Mutational analysis of a nanobody designed against a VOC domain-containing protein

Target, a VOC domain-containing protein from Actinomycetota: MKLQHVTVPIPHDGGDAARAFYGGLLGLEERDVLPALDPSRFIWFRVGGERELHLMLTDEPPPERPHFCLVTETLEEHAALRARLEGSGVATRDGTQLVGRLRFTCRDPFGNLIELAHLLD

Starting nanobody (VHH): QVQLQESGGGLVQAGGSLRLSCAASGRTSSIKFMGWFRQAPGKEREFVATVDGGGRFTVYADFVKGRFTLSRDNAKNMVYLQMNSLKPEDTAVYYCGASRKYRKIYEEEYYDYWGQGTQVTVSS

Structure prediction before any mutation:
Amino acid sequence: MKLQHVTVPIPHDGGDAARAFYGGLLGLEERDVLPALDPSRFIWFRVGGERELHLMLTDEPPPERPHFCLVTETLEEHAALRARLEGSGVATRDGTQLVGRLRFTCRDPFGNLIELAHLLD
Amino acid sequence: QVQLQESGGGLVQAGGSLRLSCAASGRTSSIKFMGWFRQAPGKEREFVATVDGGGRFTVYADFVKGRFTLSRDNAKNMVYLQMNSLKPEDTAVYYCGASRKYRKIYEEEYYDYWGQGTQVTVSS
């Protein structure tokens, strides 16, 4: 089996802030939700190939420690992304150094924890 | 259509300051991000700073390092770039850009409208 998507909560009025962060700042491509779903309740992004990040508009708060990881194609992209986040006032935290990967964490505008990494060859 | 008009460029000594302004007119409700790029002779346009419609996310290029501050007045459809501690390397034509997209606002290709540019020259 393969991971196809993850879903995280955002507030009902968070759609524009989410698009500015995930689309504008992180550079993810938004896609249409499938026709059976109410597009006022979901925002979907592509995250490489057939994988997706789903945002659910809900009253549920973001979890404190559960998170997902997004990886960059190059080391230069990883460094530029961190600089862009920090320059925009988004706090970043170094993660424990792991063999074969560079990483840091941040939170989206709503508090969802995100790991951002570059996988070393 | 959206029209963008820059102002505030000029000649300044190194270490000095300038404030650039950009006025948007036309169908401005479609604008998601508005900001600044610059182009030195023989180079491609490079990202400087941009801000979303809500004023929530202001994004700066790494080379800015706190020297520039971007602000937005939605009531007037204006953005302002306060440039402090200017260096000769900041010499360029500064272009106001507007994007209708929530995508890669740090890349020139995702901007739909451009002003004619305003020259900033920083002498040693």
């Amino acid at each position: 089996m393969k991971l196809q998507h993850v879903t995280v909560p955002i507030p009902h009025d968070g759609g524009d802030a989410a698009r500015a962060f995930y689309g504008g700042l992180l550079g993810l491509e938004e896609r249409d939700v499938l026709p059976a779903l109410d597009p006022s309740r979901f925002i979907w992004f592509r995250v490489g190939g057939e994988r997706e990040l789903h945002l659910m508009l809900t009253d549920e708060p973001p979890p404190e420690r559960p998170h997902f990881c997004l990886v960059t194609e190059t080391l230069e992209e990883h460094a530029a992304l961190r600089a862009r986040l920090e320059g925009s006032g988004v706090a970043t935290r170094d993660g424990t150094q792991l063999v074969g990967r560079l990483r840091f964490t941040c939170r989206d505008p709503f508090g969802n924890l995100i790991e951002l990494a570059h996988l070393l060859d | 259509q959206v029209q963008l008009q820059e102002s505030g460029g000029g000649l300044v000594q190194a270490g000095g300051s300038l404030r650039l302004s950009c006025a948007a007119s036309g169908r401005t409700s479609s604008i998601k991000f508005m900001g600044w790029f610059r182009q030195a002779p023989g180079k491609e346009r490079e990202f400087v700073a941009t801000v979303d419609g809500g004023g929530r996310f202001t994004v700066y290029a790494d080379f800015v390092k706190g020297r520039f501050t971007l602000s937005r007045d939605n009531a007037k459809n204006m953005v302002y770039l306060q440039m402090n501690s200017l260096k000769p390397e900041d010499t360029a034509v500064y272009y106001c850009g507007a994007s209708r997209k929530y995508r890669k606002i740090y890349e020139e290709e995702y901007y739909d409208y451009w002003g004619q540019g305003t020259q900033v020259t920083v002498s040693s």

The target site comprised helical residues within Asp16–Leu26 and Ala83–Ser88, with loop residues Gly27–Glu29 and Pro109. The nanobody's CDR1 lay against target Ala20 and Gly24, CDR2 spanned both helical stretches, and CDR3 ran along Gly23, Gly24 and the following loop, also reaching Arg84. Numbering is sequential along each chain, not by an antibody scheme.

All structures and effects came from computational prediction, not measurement. Each candidate was made from, and compared with, the best design so far, termed the reference. All mutations were in the nanobody.

1. R103Y replaced a CDR3 arginine that hydrogen-bonded to the target's Gly27 backbone and touched Glu29. The mutation likely favored complex formation and was kept. Tyr103 lay across target Gly27, Leu28 and Glu29, suggesting that a broad ring suited this loop better than a flexible, charged chain.

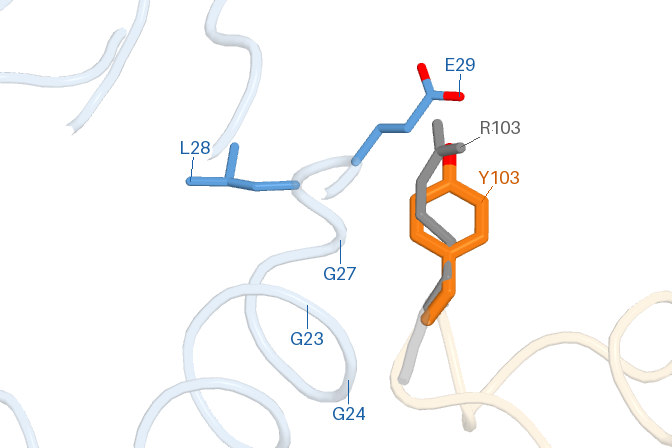
R103Y near target Gly27, Leu28 and Glu29, with the old side chain gray, the new one orange and target residues blue. Dashes in these pictures mark polar contacts in a single prediction; some don't hold up in repeat predictions, and the text doesn't count them.

2. I105A shortened a CDR3 residue that rested on target Gly24 and shared a backbone hydrogen bond with it. When it was introduced, predicted binding improved, and this candidate became the reference. Ala105 kept both interactions, while nanobody Phe33, Asp52 and Phe57 gained contacts with target Gly24, Ala20 and Leu25, respectively. The smaller side chain probably let its neighbors settle closer.

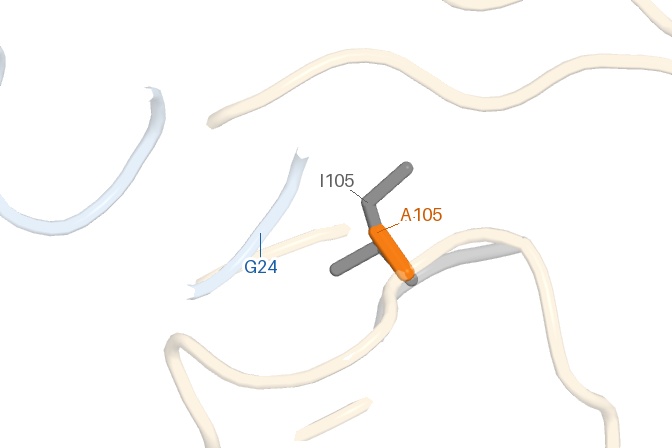
I105A beside target Gly24.

3. R56S and F57I changed CDR2, where Arg56 touched target Asp16 and Ala17, and Phe57 touched Ala17, Ala20, Phe21, Leu25 and Pro109. For the pair, predicted binding was higher, and both were carried forward. Ser56 only grazed target Ala17, while Ile57 retained Ala20, Phe21 and Leu25. Nanobody framework Tyr60 gained contact with target Gly87 and a backbone hydrogen bond to Ser88. Reduced bulk may have improved the fit, but neither mutation was tested alone.

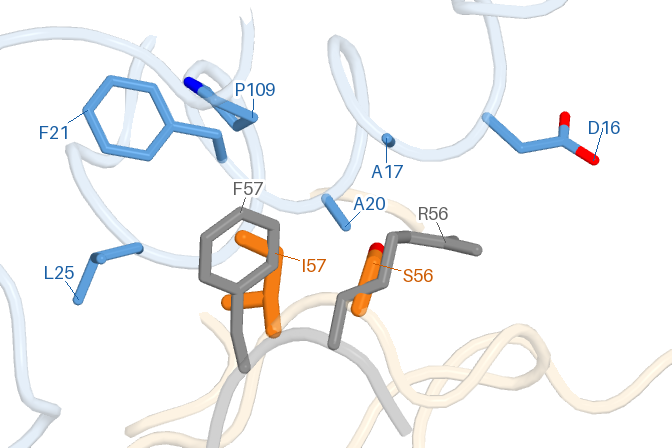
R56S and F57I near target Asp16, Ala17, Ala20, Phe21, Leu25 and Pro109.

4. A105P replaced the alanine hydrogen-bonded to target Gly24. It likely disfavored complex formation and was dropped. Pro105 still touched Gly24, but the bond disappeared, plausibly because proline has no backbone NH to donate. Nanobody Tyr60 and Asp62 also lost their target contacts.

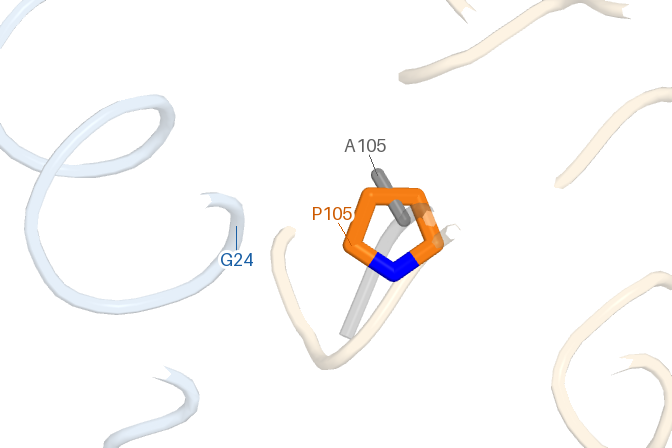
A105P beside target Gly24.

5. A105M lengthened the same alanine against target Gly24. With it in place, modelled binding weakened, and Ala105 stayed. Methionine preserved the backbone bond, but nanobody Tyr60 lost target Gly87 and Ser88, and nanobody Asp62 lost Ala83. The added bulk may have shifted the framework away from that helix.

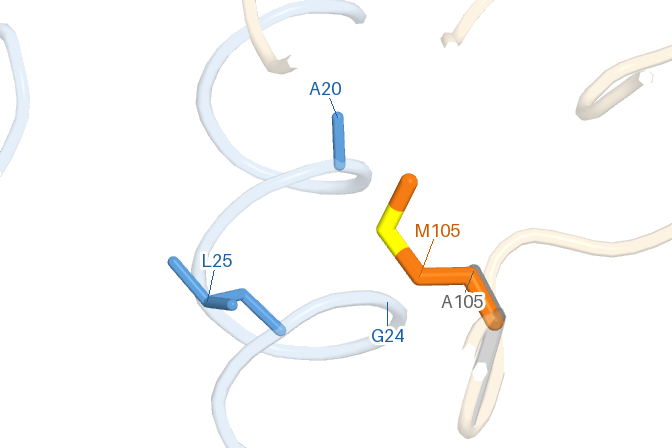
A105M near target Ala20, Gly24 and Leu25.

6. Y106W replaced a CDR3 tyrosine that contacted target Leu25 and Arg84 and hydrogen-bonded to the latter. Predicted binding was steady, so the reference stood. Trp106 lacked that bond but kept both contacts and also reached target Leu26 and Gly27. Wider coverage may have offset the lost polar interaction.

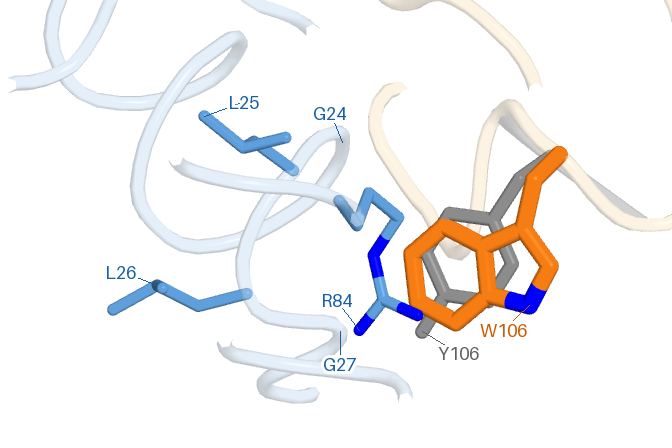
Y106W near target Leu25, Leu26, Gly27 and Arg84.

7. S56Q extended the serine that scarcely reached target Ala17. It likely left complex formation unaffected and was not adopted. Gln56 made fuller contact with Ala17, which apparently contributed little at this edge of the site.

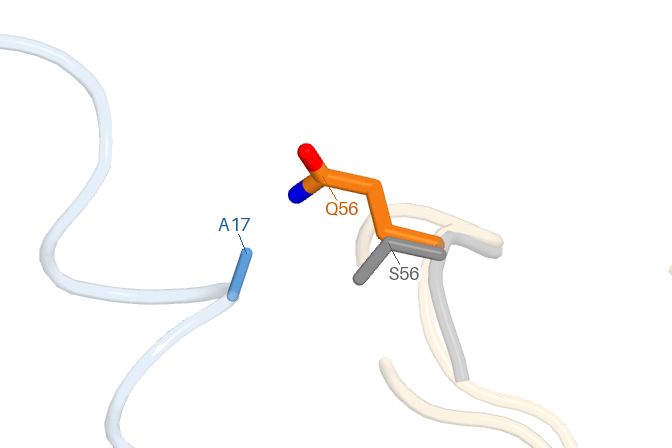
S56Q beside target Ala17.

8. Y103E replaced the ring covering target Gly27, Leu28 and Glu29. When it was introduced, computed binding weakened, and Tyr103 was retained. Glu103 merely brushed target Gly23 and Gly24. Lost loop coverage was the probable cause, perhaps compounded by repulsion from target Glu29.

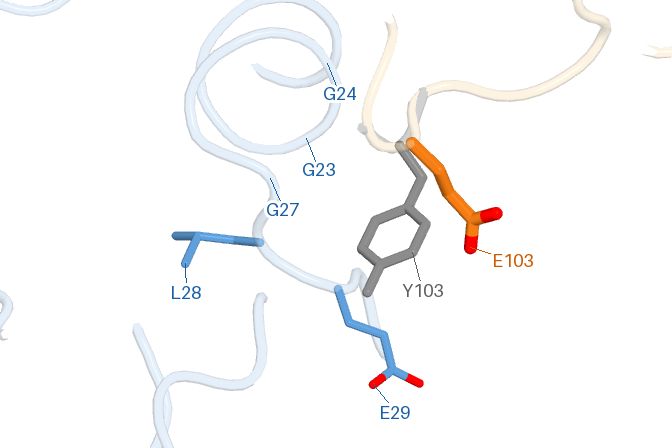
Y103E near target Gly23, Gly24 and Gly27–Glu29.

9. I57H altered the isoleucine seated on target Ala20, Phe21 and Leu25. For this mutation, predicted binding was much lower, and it was discarded. His57 hydrogen-bonded to the target's Ala17 backbone and touched Ala17, Ala20, Phe21 and Pro109, but not Leu25. The new bond probably could not repay the cost of placing a polar ring on a hydrophobic patch.

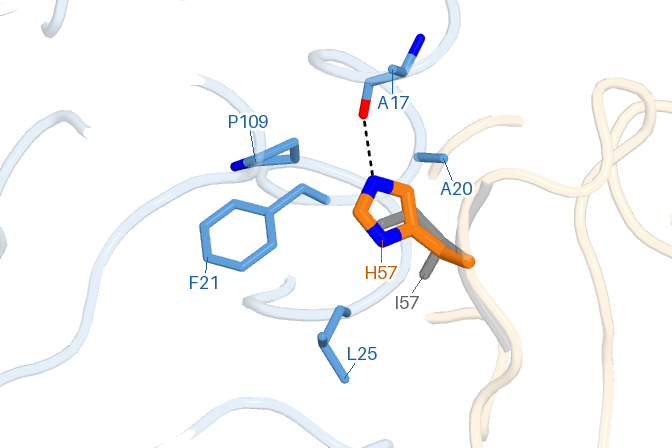
I57H near target Ala17, Ala20, Phe21, Leu25 and Pro109.

10. T58Y enlarged a CDR2 residue in marginal contact with target Ser88. It likely made little difference to complex formation, and Thr58 stayed. Tyr58 engaged Ser88 just as faintly, suggesting that the side chain lay largely outside the interface.

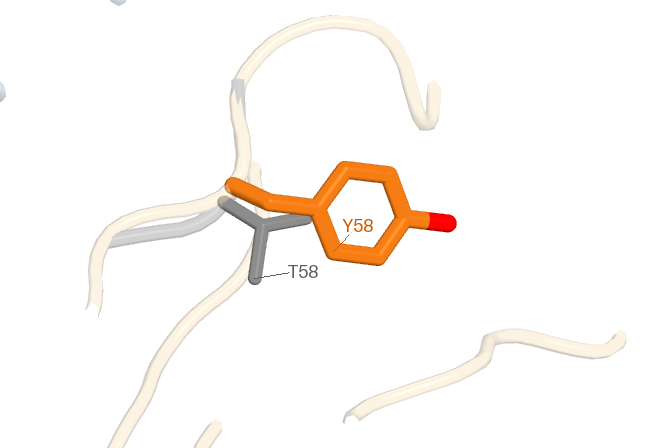
T58Y, with no target residue close enough to be drawn.

11. F33W and Y103S changed the CDR1 phenylalanine on target Ala20 and Gly24 and the tyrosine on target Gly27–Glu29. With both introduced, predicted binding weakened sharply, and neither was kept. Trp33 held the same contacts, but Ser103 left the loop uncovered. Nanobody Lys104 lost its backbone bond to target Gly23, and nanobody Ile57 lost Leu25, although contacts formed elsewhere. Crowding at position 33, the missing ring at 103, or both may have been responsible.

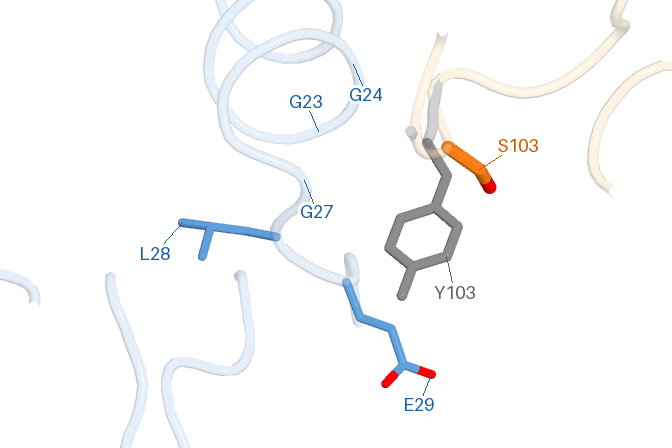
Y103S near target Gly23, Gly24 and Gly27–Glu29.

12. A105I restored the original isoleucine in place of the alanine on target Gly24. For this reversion, modelled binding was much lower, and the reference was unchanged. The backbone bond survived, but nanobody Phe33 and Ile57 lost target Gly24 and Leu25, respectively. A branched side chain here probably propped the surfaces apart.

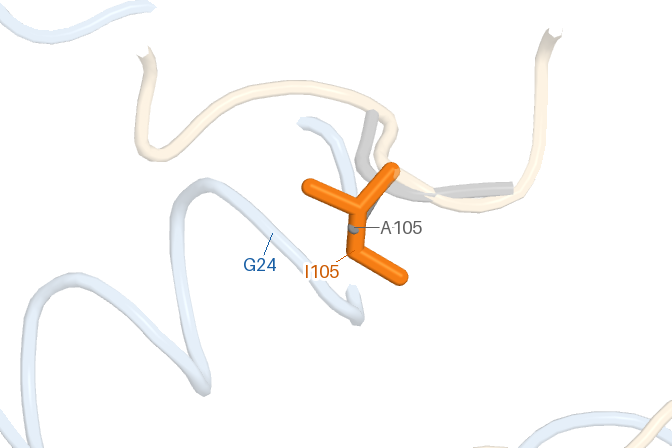
A105I beside target Gly24.

13. K104D reversed the charge of a CDR3 residue that shared a backbone hydrogen bond with target Gly23 and touched Gly27. It likely disfavored complex formation strongly and was rejected. The complex could not be modelled reliably, so contacts offered no explanation. Repulsion from target Glu29 was one possibility.

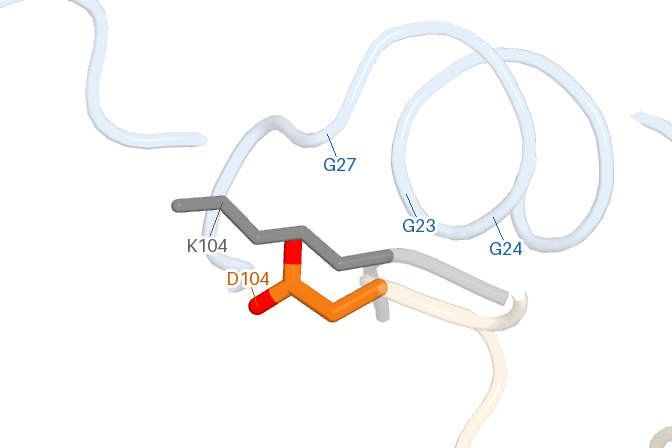
K104D laid onto the earlier design's pose, near target Gly23, Gly24 and Gly27.

14. F33L and Y106L replaced two rings, the first against target Ala20 and Gly24, the second against Leu25 and Arg84. When they were introduced, predicted binding fell steeply, and both were dropped. No dependable binding orientation emerged. Leucines may have been too small to replace the flat aromatic surfaces, but their effects could not be separated.

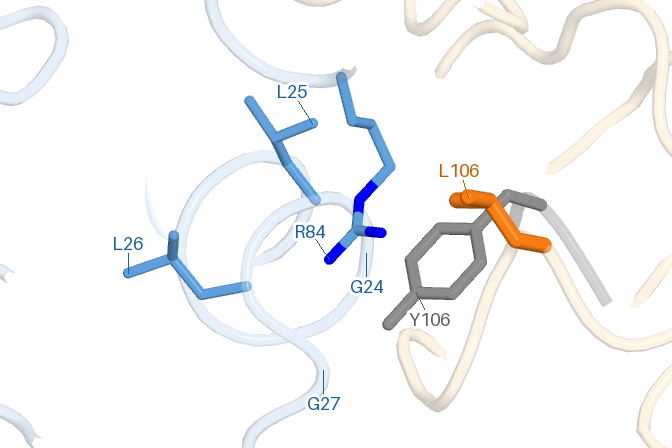
Y106L near target Gly24–Gly27 and Arg84.

15. F33Y and Y106H changed the same residues, Phe33 on target Ala20 and Gly24, and Tyr106 on target Leu25 and Arg84. For this pair, computed binding was lower, and the reference remained. Tyr33 added a hydrogen bond to the target's Ala20 backbone, while His106 bonded to target Arg84 but lost Leu25. Reduced hydrophobic contact or the cost of burying a hydroxyl could have contributed.

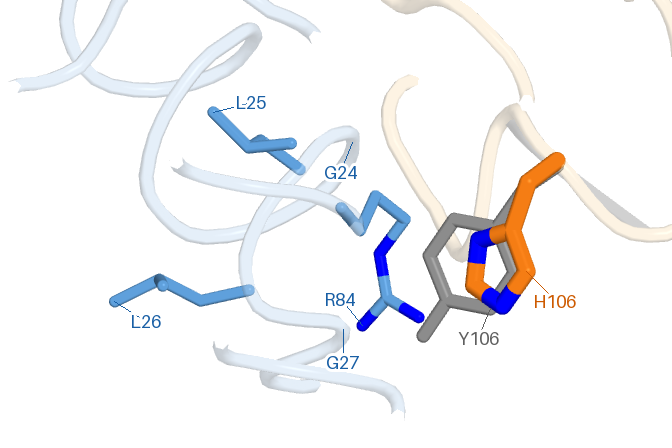
Y106H near target Gly24–Gly27 and Arg84.

16. I57Y replaced the isoleucine contacting target Ala20, Phe21 and Leu25. It likely disfavored complex formation and was not retained. Tyr57 kept those partners and added target Val90 and Pro109, so contacts alone did not explain the result. As with histidine, a ring bearing a polar group may have suited this patch poorly.

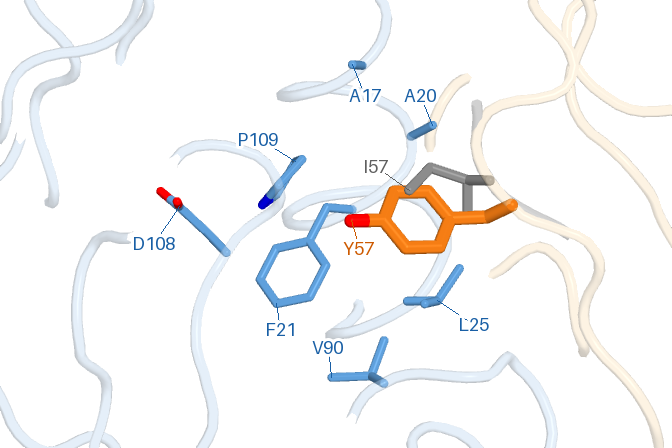
I57Y near target Ala20, Phe21, Leu25, Val90 and Pro109.

17. F33R exchanged the ring on target Ala20 and Gly24 for a charged chain. When it was introduced, predicted binding weakened greatly, and Phe33 stayed. Arg33 only skimmed target Gly24, and nanobody Ile57 lost target Phe21. This nonpolar helix face probably offered nothing to compensate for burying a charge.

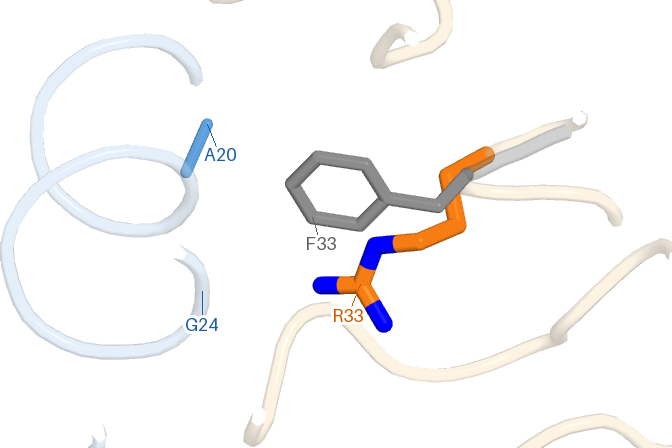
F33R near target Ala20 and Gly24.

The best design was candidate 3, carrying R56S, F57I, R103Y and I105A. Its interface was modelled with confidence, and its predicted binding was far better than that of the starting nanobody.

Final sequence: QVQLQESGGGLVQAGGSLRLSCAASGRTSSIKFMGWFRQAPGKEREFVATVDGGGSITVYADFVKGRFTLSRDNAKNMVYLQMNSLKPEDTAVYYCGASRKYYKAYEEEYYDYWGQGTQVTVSS

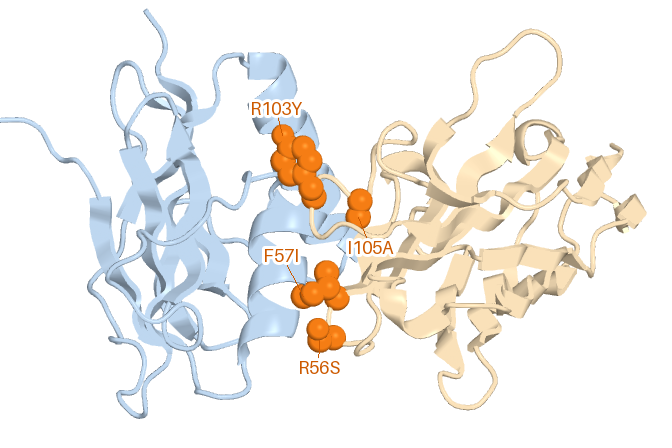
The final complex, with the target pale blue, the nanobody pale orange and side chains that differ from the start as orange spheres.

Overall, the predictions favored a close, largely nonpolar fit against target Ala20–Leu25. On the nanobody, this meant phenylalanine at 33, a compact hydrophobic residue such as isoleucine at 57, and a small residue with a backbone NH, here alanine, at 105. Lys104 and Ala105 supplied backbone hydrogen bonds to target Gly23 and Gly24. Large aromatics were favored alongside them: tyrosine at 103 over the target's Gly27–Glu29 loop, and tyrosine or tryptophan at 106 against target Leu25 and Arg84. Nanobody Asp52, Val59, Tyr60, Asp62 and Tyr102 also made contact but were not varied, while positions 56 and 58 tolerated the larger residues tried singly. The predictions argued against bulk or proline at 105, acidic residues at 103 or 104, polar rings at 57, and arginine at 33.